The target is the probable leucine-rich repeat receptor-like serine/threonine-protein kinase At3g14840, from rosids.

Target sequence, possibly a single domain: MTALTSLSIATNSFSGPIPKELGNLKELTMLAFGSNNFSGTLPPELGNLVKLKELYMDSCRFSGEIPSTFAKLTNMQLL

Starting nanobody, numbered sequentially along the chain: QVQLVESVGGLVQPGDSLRLSCAASGPTDGIYFMAWFRQVPGKEREFVSHINTGGRTNYADSVEGRFTISRDSAKRTVYLQMNTLAPEDTAAYYCAAFYSHRPSSGMALLRWSWGQGTLVTVSS

Predicted complex (target, then binder):
């Protein structure tokens, strides 16, 4: 059985906050939601995605600080 | 890429203090927070403290009240002041930066850069 490991919804016209339920996709190694109209603060639940190696979130309208739970995302050391 | 150079650690006695420093270089404008982690051999690296660009700090419960993270005015160097050291604080201490990195032809992505680690030994 395969679990979702890659998700991109980038380069769209989505708006509003990022759903905290994305933090349930614990097998993700890549998540991209950049180039949208997403706004609000990033949900701390994204810190649950401890297998992430790549996160793309530029070109949106987020505010506030990066959640402290992102300190758990220690596999994001690409290049 | 962001590069990190930590100060030399040391061997100290229980109750002593020690200050670590870490200098960042490269594209430091994209740093969201800088952090200290530590690792005891045979265990996973554990969070110690971080400080964000606004100066907000956060600490692991095991060090709160004894350790202080701070930054210089240029925000290129972070410090970890470690007071009231105990044998359980013995570990390799790592400086880390969480930052936005843009590849030459891609979207920006978030990543960690890590220092080489520095050993702090508190004798028993």
């Amino acid at each position: 059985m395969t679990a979702l490991t890659s998700l991109s919804i980038a380069t769209n016209s989505f708006s509003g906050p990022i759903p905290k339920e994305l933090g349930n996709l614990k097998e993700l190694t890549m998540l991209a939601f950049g180039s949208n109209n997403f706004s609000g603060t990033l949900p701390p639940e994204l810190g649950n995605l401890v297998k992430l190696k790549e996160l793309y979130m530029d070109s949106c309208r987020f505010s506030g600080e990066i959640p402290s739970t992102f300190a758990k995302l220690t596999n994001m050391q690409l290049l | 890429q962001v590069q990190l150079v930590e100060s030399v650690g040391g061997l100290v006695q229980p109750g002593d203090s020690l200050r670590l420093s870490c200098a960042a270089s490269g594209p430091t404008d994209g740093i969201y927070f800088m952090a200290w982690f530590r690792q005891v051999p045979g265990k996973e690296r554990e969070f110690v403290s971080h400080i964000n660009t606004g100066g907000r700090t956060n600490y692991a419960d095991s060090v709160e009240g004894r350790f202080t993270i701070s930054r210089d005015s240029a925000k290129r160097t972070v410090y970890l002041q470690m007071n009231t050291l105990a044998p359980e604080d013995t570990a390799a201490y790592y400086c880390a930066a969480f930052y936005s990195h843009r590849p030459s032809s891609g979207m920006a992505l978030l990543r960690w850069s890590w220092g080489q680690g520095t050993l702090v030994t508190v004798s028993s």

All structures and binding effects described here are predicted, and none is measured.

The binder's Leu110, in CDR3, lies against target Leu55, Met57, Phe70 and Met76 and shares a backbone hydrogen bond with Leu55. Its neighbor Arg111 touches target Gln77 and Leu78 and bonds to the Gln77 backbone. What do L110D and R111E do together?

Result: The variant is less likely to bind, by the model, and has no reliable pose. Placing a carboxylate among nonpolar side chains is probably costly, though the two substitutions cannot be judged separately. The starting design remains the template, the best design so far.

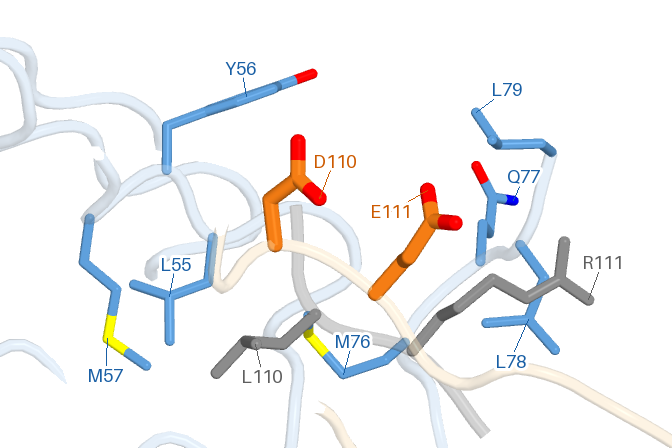
L110D and R111E near target Leu55, Met57, Gln77 and Leu78, with old side chains gray, new ones orange and target residues blue. These views use one predicted model apiece and draw its polar contacts as dashes; the description keeps to bonds found in a majority of the models.

Leu109 in the binder's CDR3 rests on target Tyr56. How does the polar substitution L109N fare?

Result: The predicted chance of binding is about the same, and the template stays. Asn109 still rests on Tyr56, suggesting that this contact does not require a hydrophobic side chain.

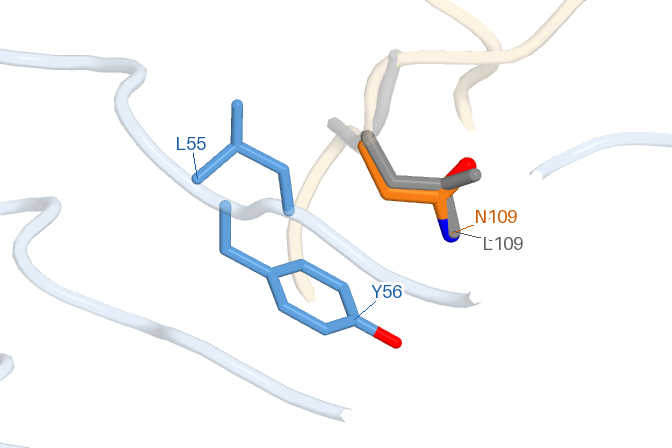
L109N beside target Leu55 and Tyr56.

In CDR1, the binder's Phe33 contacts target Ile66. What happens when F33Y adds a hydroxyl to the ring?

Result: By the model, binding becomes less likely, so Phe33 stays. No dependable complex emerges, but the hydroxyl may lack room or a polar partner near Ile66.

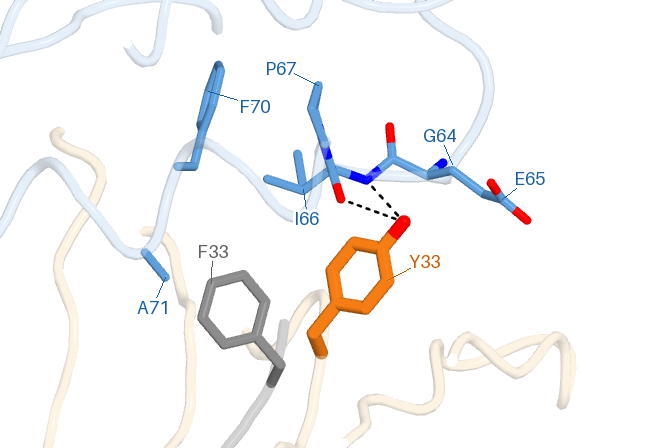
F33Y with target Glu65, Ile66, Pro67 and Phe70.

The binder's Ala108, in CDR3, sits against target Asp58. What is the effect of A108R, which offers this acid a positive charge?

Result: The model rates the variant less likely to bind and cannot place it with confidence. Arginine may be too long for this spot, and binder Arg102 already forms a salt bridge with Asp58. Alanine is kept.

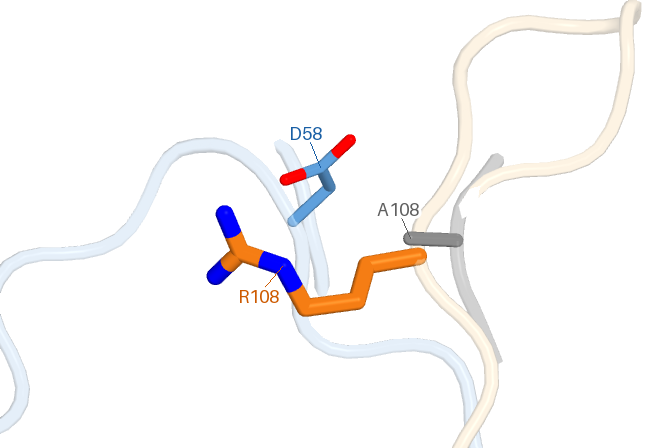
A108R next to target Asp58.

Binder Leu110 nestles among target Leu55, Met57, Phe70 and Met76. How does the aromatic substitution L110F compare?

Result: This variant is less likely to bind, by the model, and is set aside. Its pose is uncertain, so no contacts explain the loss. Hydrophobic character alone appears not to be enough here.

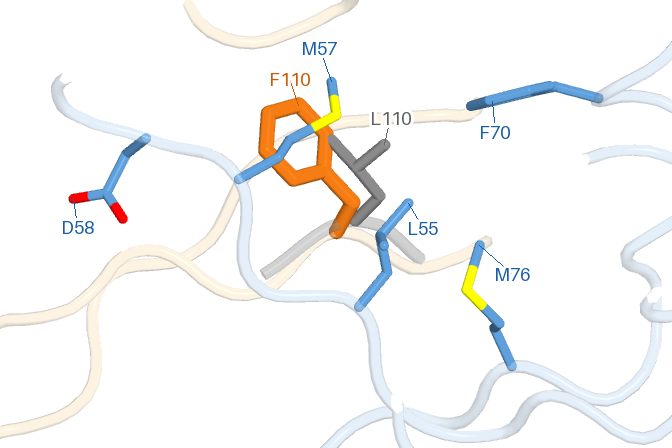
L110F among target Leu55, Met57, Asp58, Phe70 and Met76.

What if L109F puts a ring where the binder's Leu109 meets target Tyr56?

Result: The variant is about as likely to bind as the template, by the model, and is not adopted. Phe109 keeps Tyr56 and reaches target Leu79, while binder Arg111 loses both its contact and its hydrogen bond with target Gln77. Gain and loss may cancel.

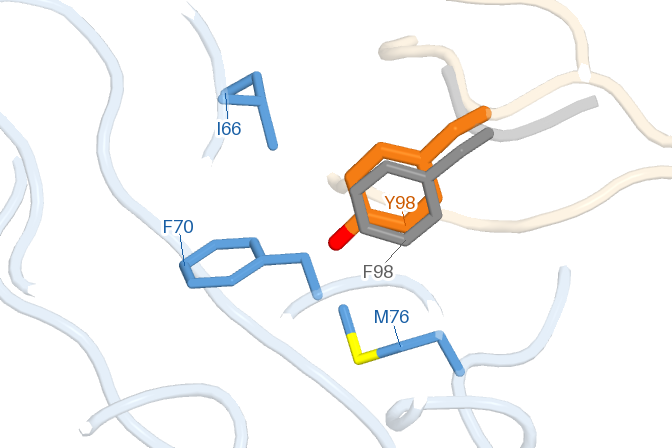
L109F with target Leu55, Tyr56 and Leu79.

Phe98, in the binder's CDR3, leans on target Phe70 and Met76. What follows from F98Y?

Result: Binding is less likely in the model, which finds no convincing arrangement for the pair. A plausible reason is that the hydroxyl must shed water to sit beside two nonpolar side chains. The template keeps Phe98.

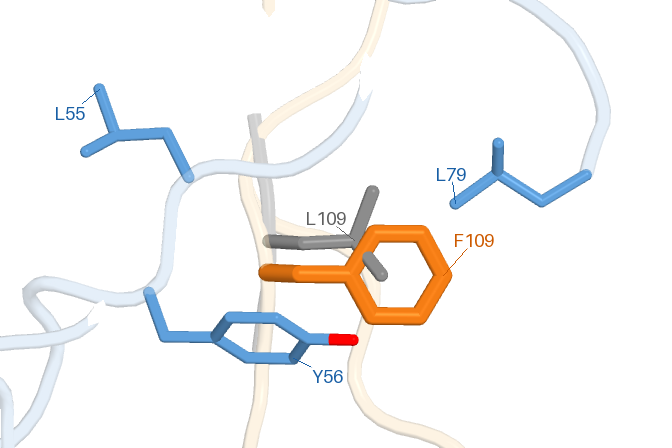
F98Y near target Ile66, Phe70 and Met76.

Binder Arg111 runs along target Gln77 and Leu78, hydrogen bonding to the Gln77 backbone. How does R111T, with its short, uncharged side chain, perform?

Result: The variant is far more likely to bind, by the model, and becomes the template. Thr111 touches Leu78 and hydrogen bonds to its backbone, while binder Trp112 gains packing against target Met76. A compact hydroxyl-bearing residue may meet this target loop with less loss of freedom than a flexible arginine.

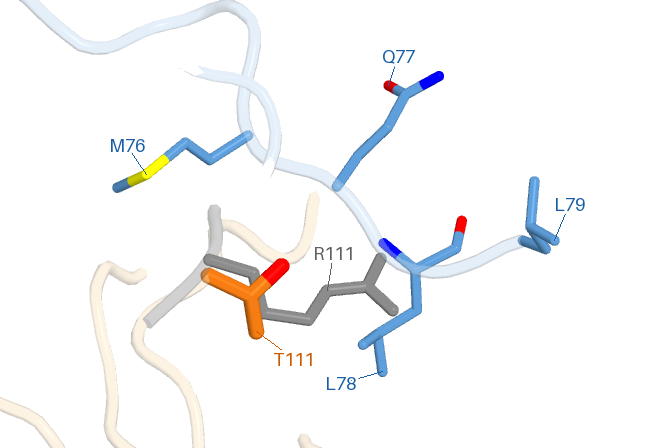
R111T alongside target Met76, Gln77, Leu78 and Leu79.

In this template, binder Leu110 contacts target Leu55 and Met57 and retains its backbone bond to Leu55. What does L110W do?

Result: By the model, the variant is more likely to bind, and Trp110 joins Thr111 in the template. It keeps the backbone bond, lies against target Met57, Asp58 and Ile66, and hydrogen bonds to Asp58. Binder Tyr32 gains contact with target Glu65 and a bond to the Ile66 backbone, although Thr111 and Trp112 lose their hydrogen bonds to target Leu78 and Met76, respectively. Tryptophan offers both a broad face and an NH donor, which may explain why it differs from phenylalanine, though that substitution is made on a different template.

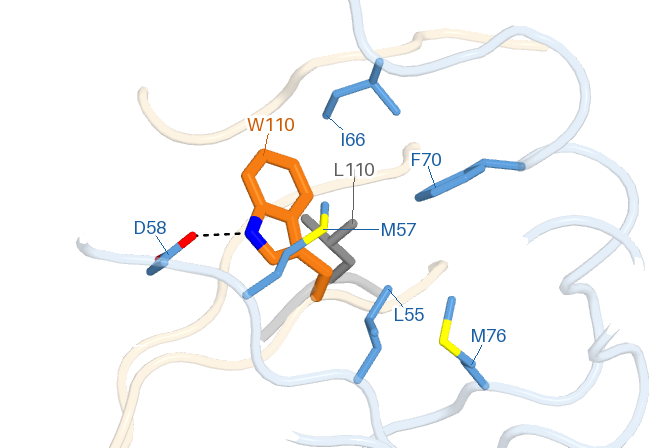
L110W amid target Leu55, Met57, Asp58 and Ile66.

The binder's Trp112, in CDR3, covers target Ala71 and Met76 and hydrogen bonds to the Leu73 backbone. What comes of W112K?

Result: Binding becomes far less likely, by the model, and no trustworthy pose remains. Lysine can donate hydrogen bonds, but its slim, charged side chain probably cannot replace a wide ring on this nonpolar patch. Trp112 stays.

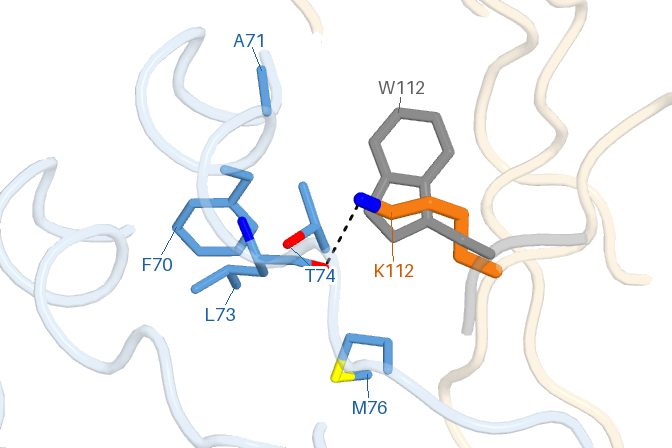
W112K with target Ala71, Leu73, Thr74 and Met76.

His101, also in the binder's CDR3, rests against target Leu78. How does H101Q turn out?

Result: The model finds this variant less likely to bind, so histidine is retained. Gln101 only grazes target Leu79, and binder Ser100 loses a hydrogen bond to target Asp58. New contacts elsewhere, including binder Leu109 on Leu79, apparently do not compensate. The flat histidine ring may cover Leu78 better than a flexible amide.

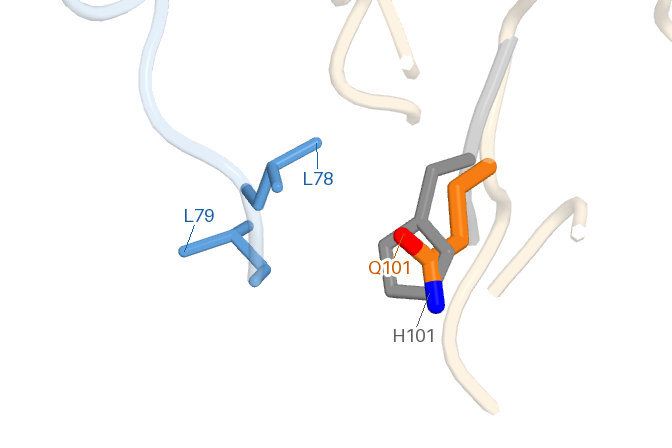
H101Q beside target Leu78 and Leu79.

Binder Phe33 and Trp110 both touch target Ile66, and Trp110 also engages Leu55, Met57 and Asp58. What happens with F33E plus W110V?

Result: The variant is far less likely to bind, by the model, and is dropped, with its placement unresolved. Glutamate would bring charge next to Ile66, and valine has neither the reach nor the side-chain donor of tryptophan. Either or both could be responsible.

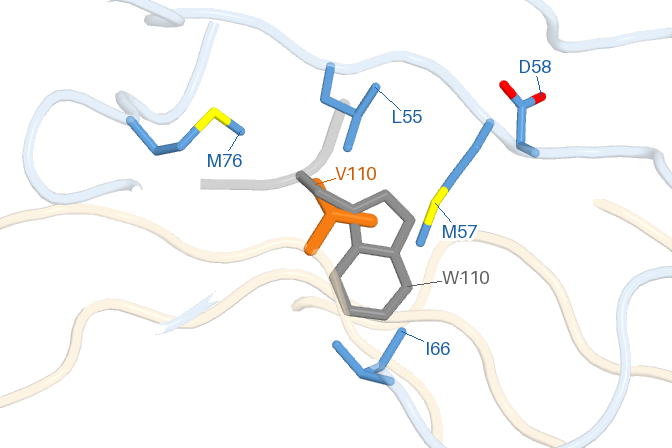
W110V near target Leu55, Met57, Asp58 and Ile66.

In the binder's CDR1, Tyr32 contacts target Glu65 and Ile66 and bonds to the Ile66 backbone, while Phe33 also meets Ile66. What is the joint effect of Y32H and F33Y?

Result: By the model, the pair makes binding far less likely and yields no credible pose, so the template is unchanged. F33Y alone is unfavorable in the starting design, and the shorter histidine may miss the backbone bond, but their shares here are unknown.

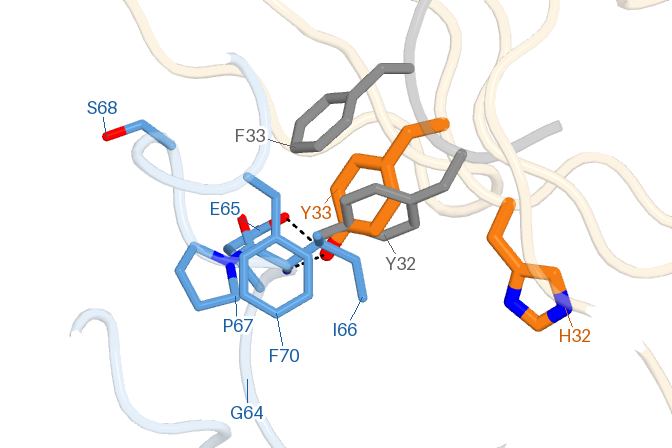
Y32H and F33Y with target Glu65, Ile66, Pro67 and Ser68.

What about Y32L alone, replacing the binder tyrosine that lies on target Glu65 and Ile66 and bonds to the latter's backbone?

Result: This variant is far less likely to bind, by the model, and Tyr32 stays. Leu32 scarcely reaches Ile66, binder Phe98 loses contact with that residue, and binder Ser100 and Trp110 lose their hydrogen bonds to target Asp58. Some contacts appear, including a backbone bond between binder Ala108 and target Met57. The pattern suggests that tyrosine both grips its own target loop and helps position CDR3.

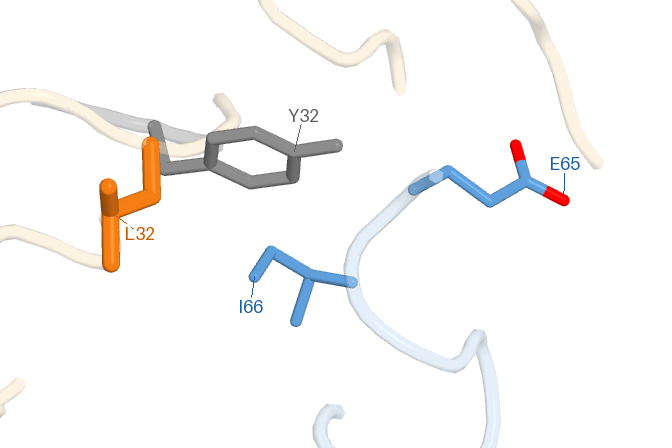
Y32L next to target Glu65 and Ile66.

In CDR3, binder Tyr99 just brushes target Leu78, while Leu109 now touches target Tyr56 and Leu78. How do Y99H and L109I fare together?

Result: The model makes this variant more likely to bind, and both substitutions enter the template. His99 has no persistent target contact, and Ile109 lies against target Glu54 and Tyr56. Binder Met107 gains contact with target Gly34 and Trp112 bonds to the target's Phe70 backbone, while binder Ser100 loses its bond to Asp58. Beta-branched isoleucine may favor an extended backbone beside the target strand, but neither substitution can be credited alone.

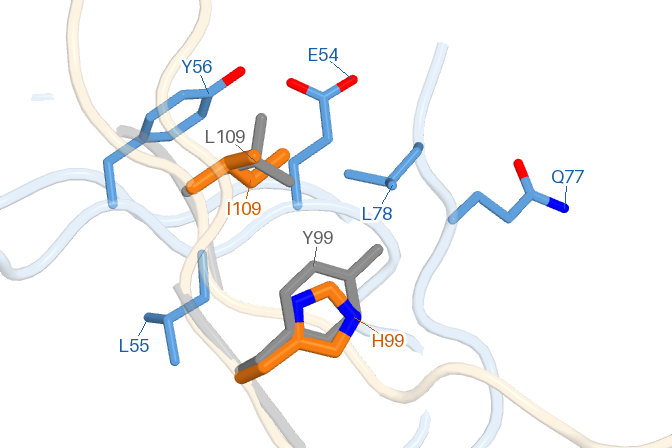
Y99H and L109I with target Glu54, Tyr56 and Leu78.

Binder Ala108 touches target Asp58. Binder Trp110 hydrogen bonds to that acid and to the Leu55 backbone, and contacts Met57 and Ile66. What do A108S and W110L bring?

Result: Binding is far less likely, by the model, and neither is kept. Ser108 hydrogen bonds to Asp58, while Leu110 holds Leu55 and Met57 but reaches neither Asp58 nor Ile66. Binder Tyr32 loses its contact with target Glu65 and its bond to Ile66. This undoes gains seen with L110W, so removing tryptophan probably contributes, although serine's effect is not isolated.

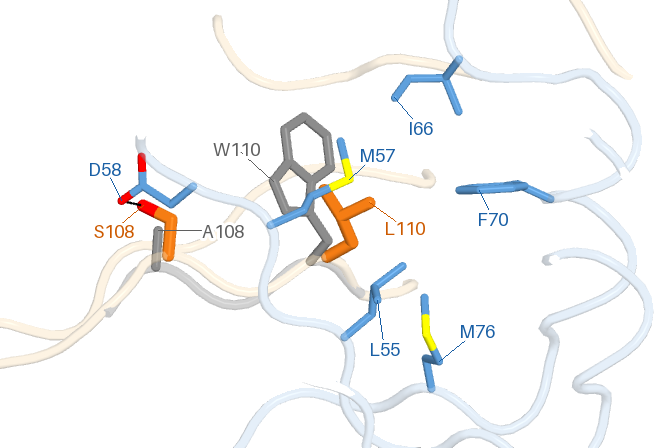
A108S and W110L among target Leu55, Met57, Asp58 and Ile66.

The best design overall carries Y99H, L109I, L110W and R111T. By the model, it is far more likely to bind than the starting nanobody, and its interface is predicted with confidence.

Final sequence: QVQLVESVGGLVQPGDSLRLSCAASGPTDGIYFMAWFRQVPGKEREFVSHINTGGRTNYADSVEGRFTISRDSAKRTVYLQMNTLAPEDTAAYYCAAFHSHRPSSGMAIWTWSWGQGTLVTVSS

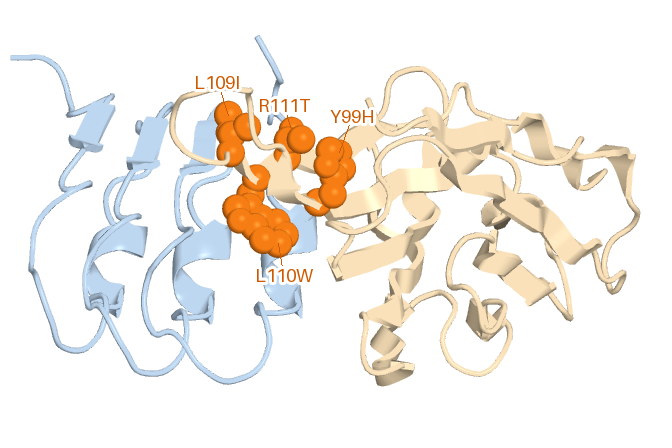
The whole final complex, with the target pale blue, the binder pale orange and side chains that differ from the start as orange spheres.

For this target, the predictions favor aromatic binder residues over the largely nonpolar surface formed by Met57, Ile66, Phe70, Ala71 and Met76. In CDR1, Tyr32 and Phe33 meet target Ile66, with the tyrosine also bonding to its backbone. In CDR3, Phe98 supplies a nonpolar ring, Trp110 combines packing with a hydrogen bond to target Asp58, and Trp112 covers Ala71 while bonding to nearby target backbone.

Around that core, the predictions favor a short, polar Thr111 and the ring of His101 against target Leu78, and a small Ala108 beside Asp58. Binder Arg56 and Arg102 retain salt bridges to target Glu65 and Asp58, respectively, though no variant tests them. Binder position 109 tolerates varied side chains, with isoleucine favored in combination with His99.

The binder substitutions to avoid, by the model, are those that add a hydroxyl at 33 or 98, put leucine at 32 or glutamine at 101, or place a long, positively charged side chain at 108 or 112. Phenylalanine is not predicted to stand in for tryptophan at 110. Acidic residues at 33, 110 and 111 also look unfavorable, although that evidence comes only from paired substitutions.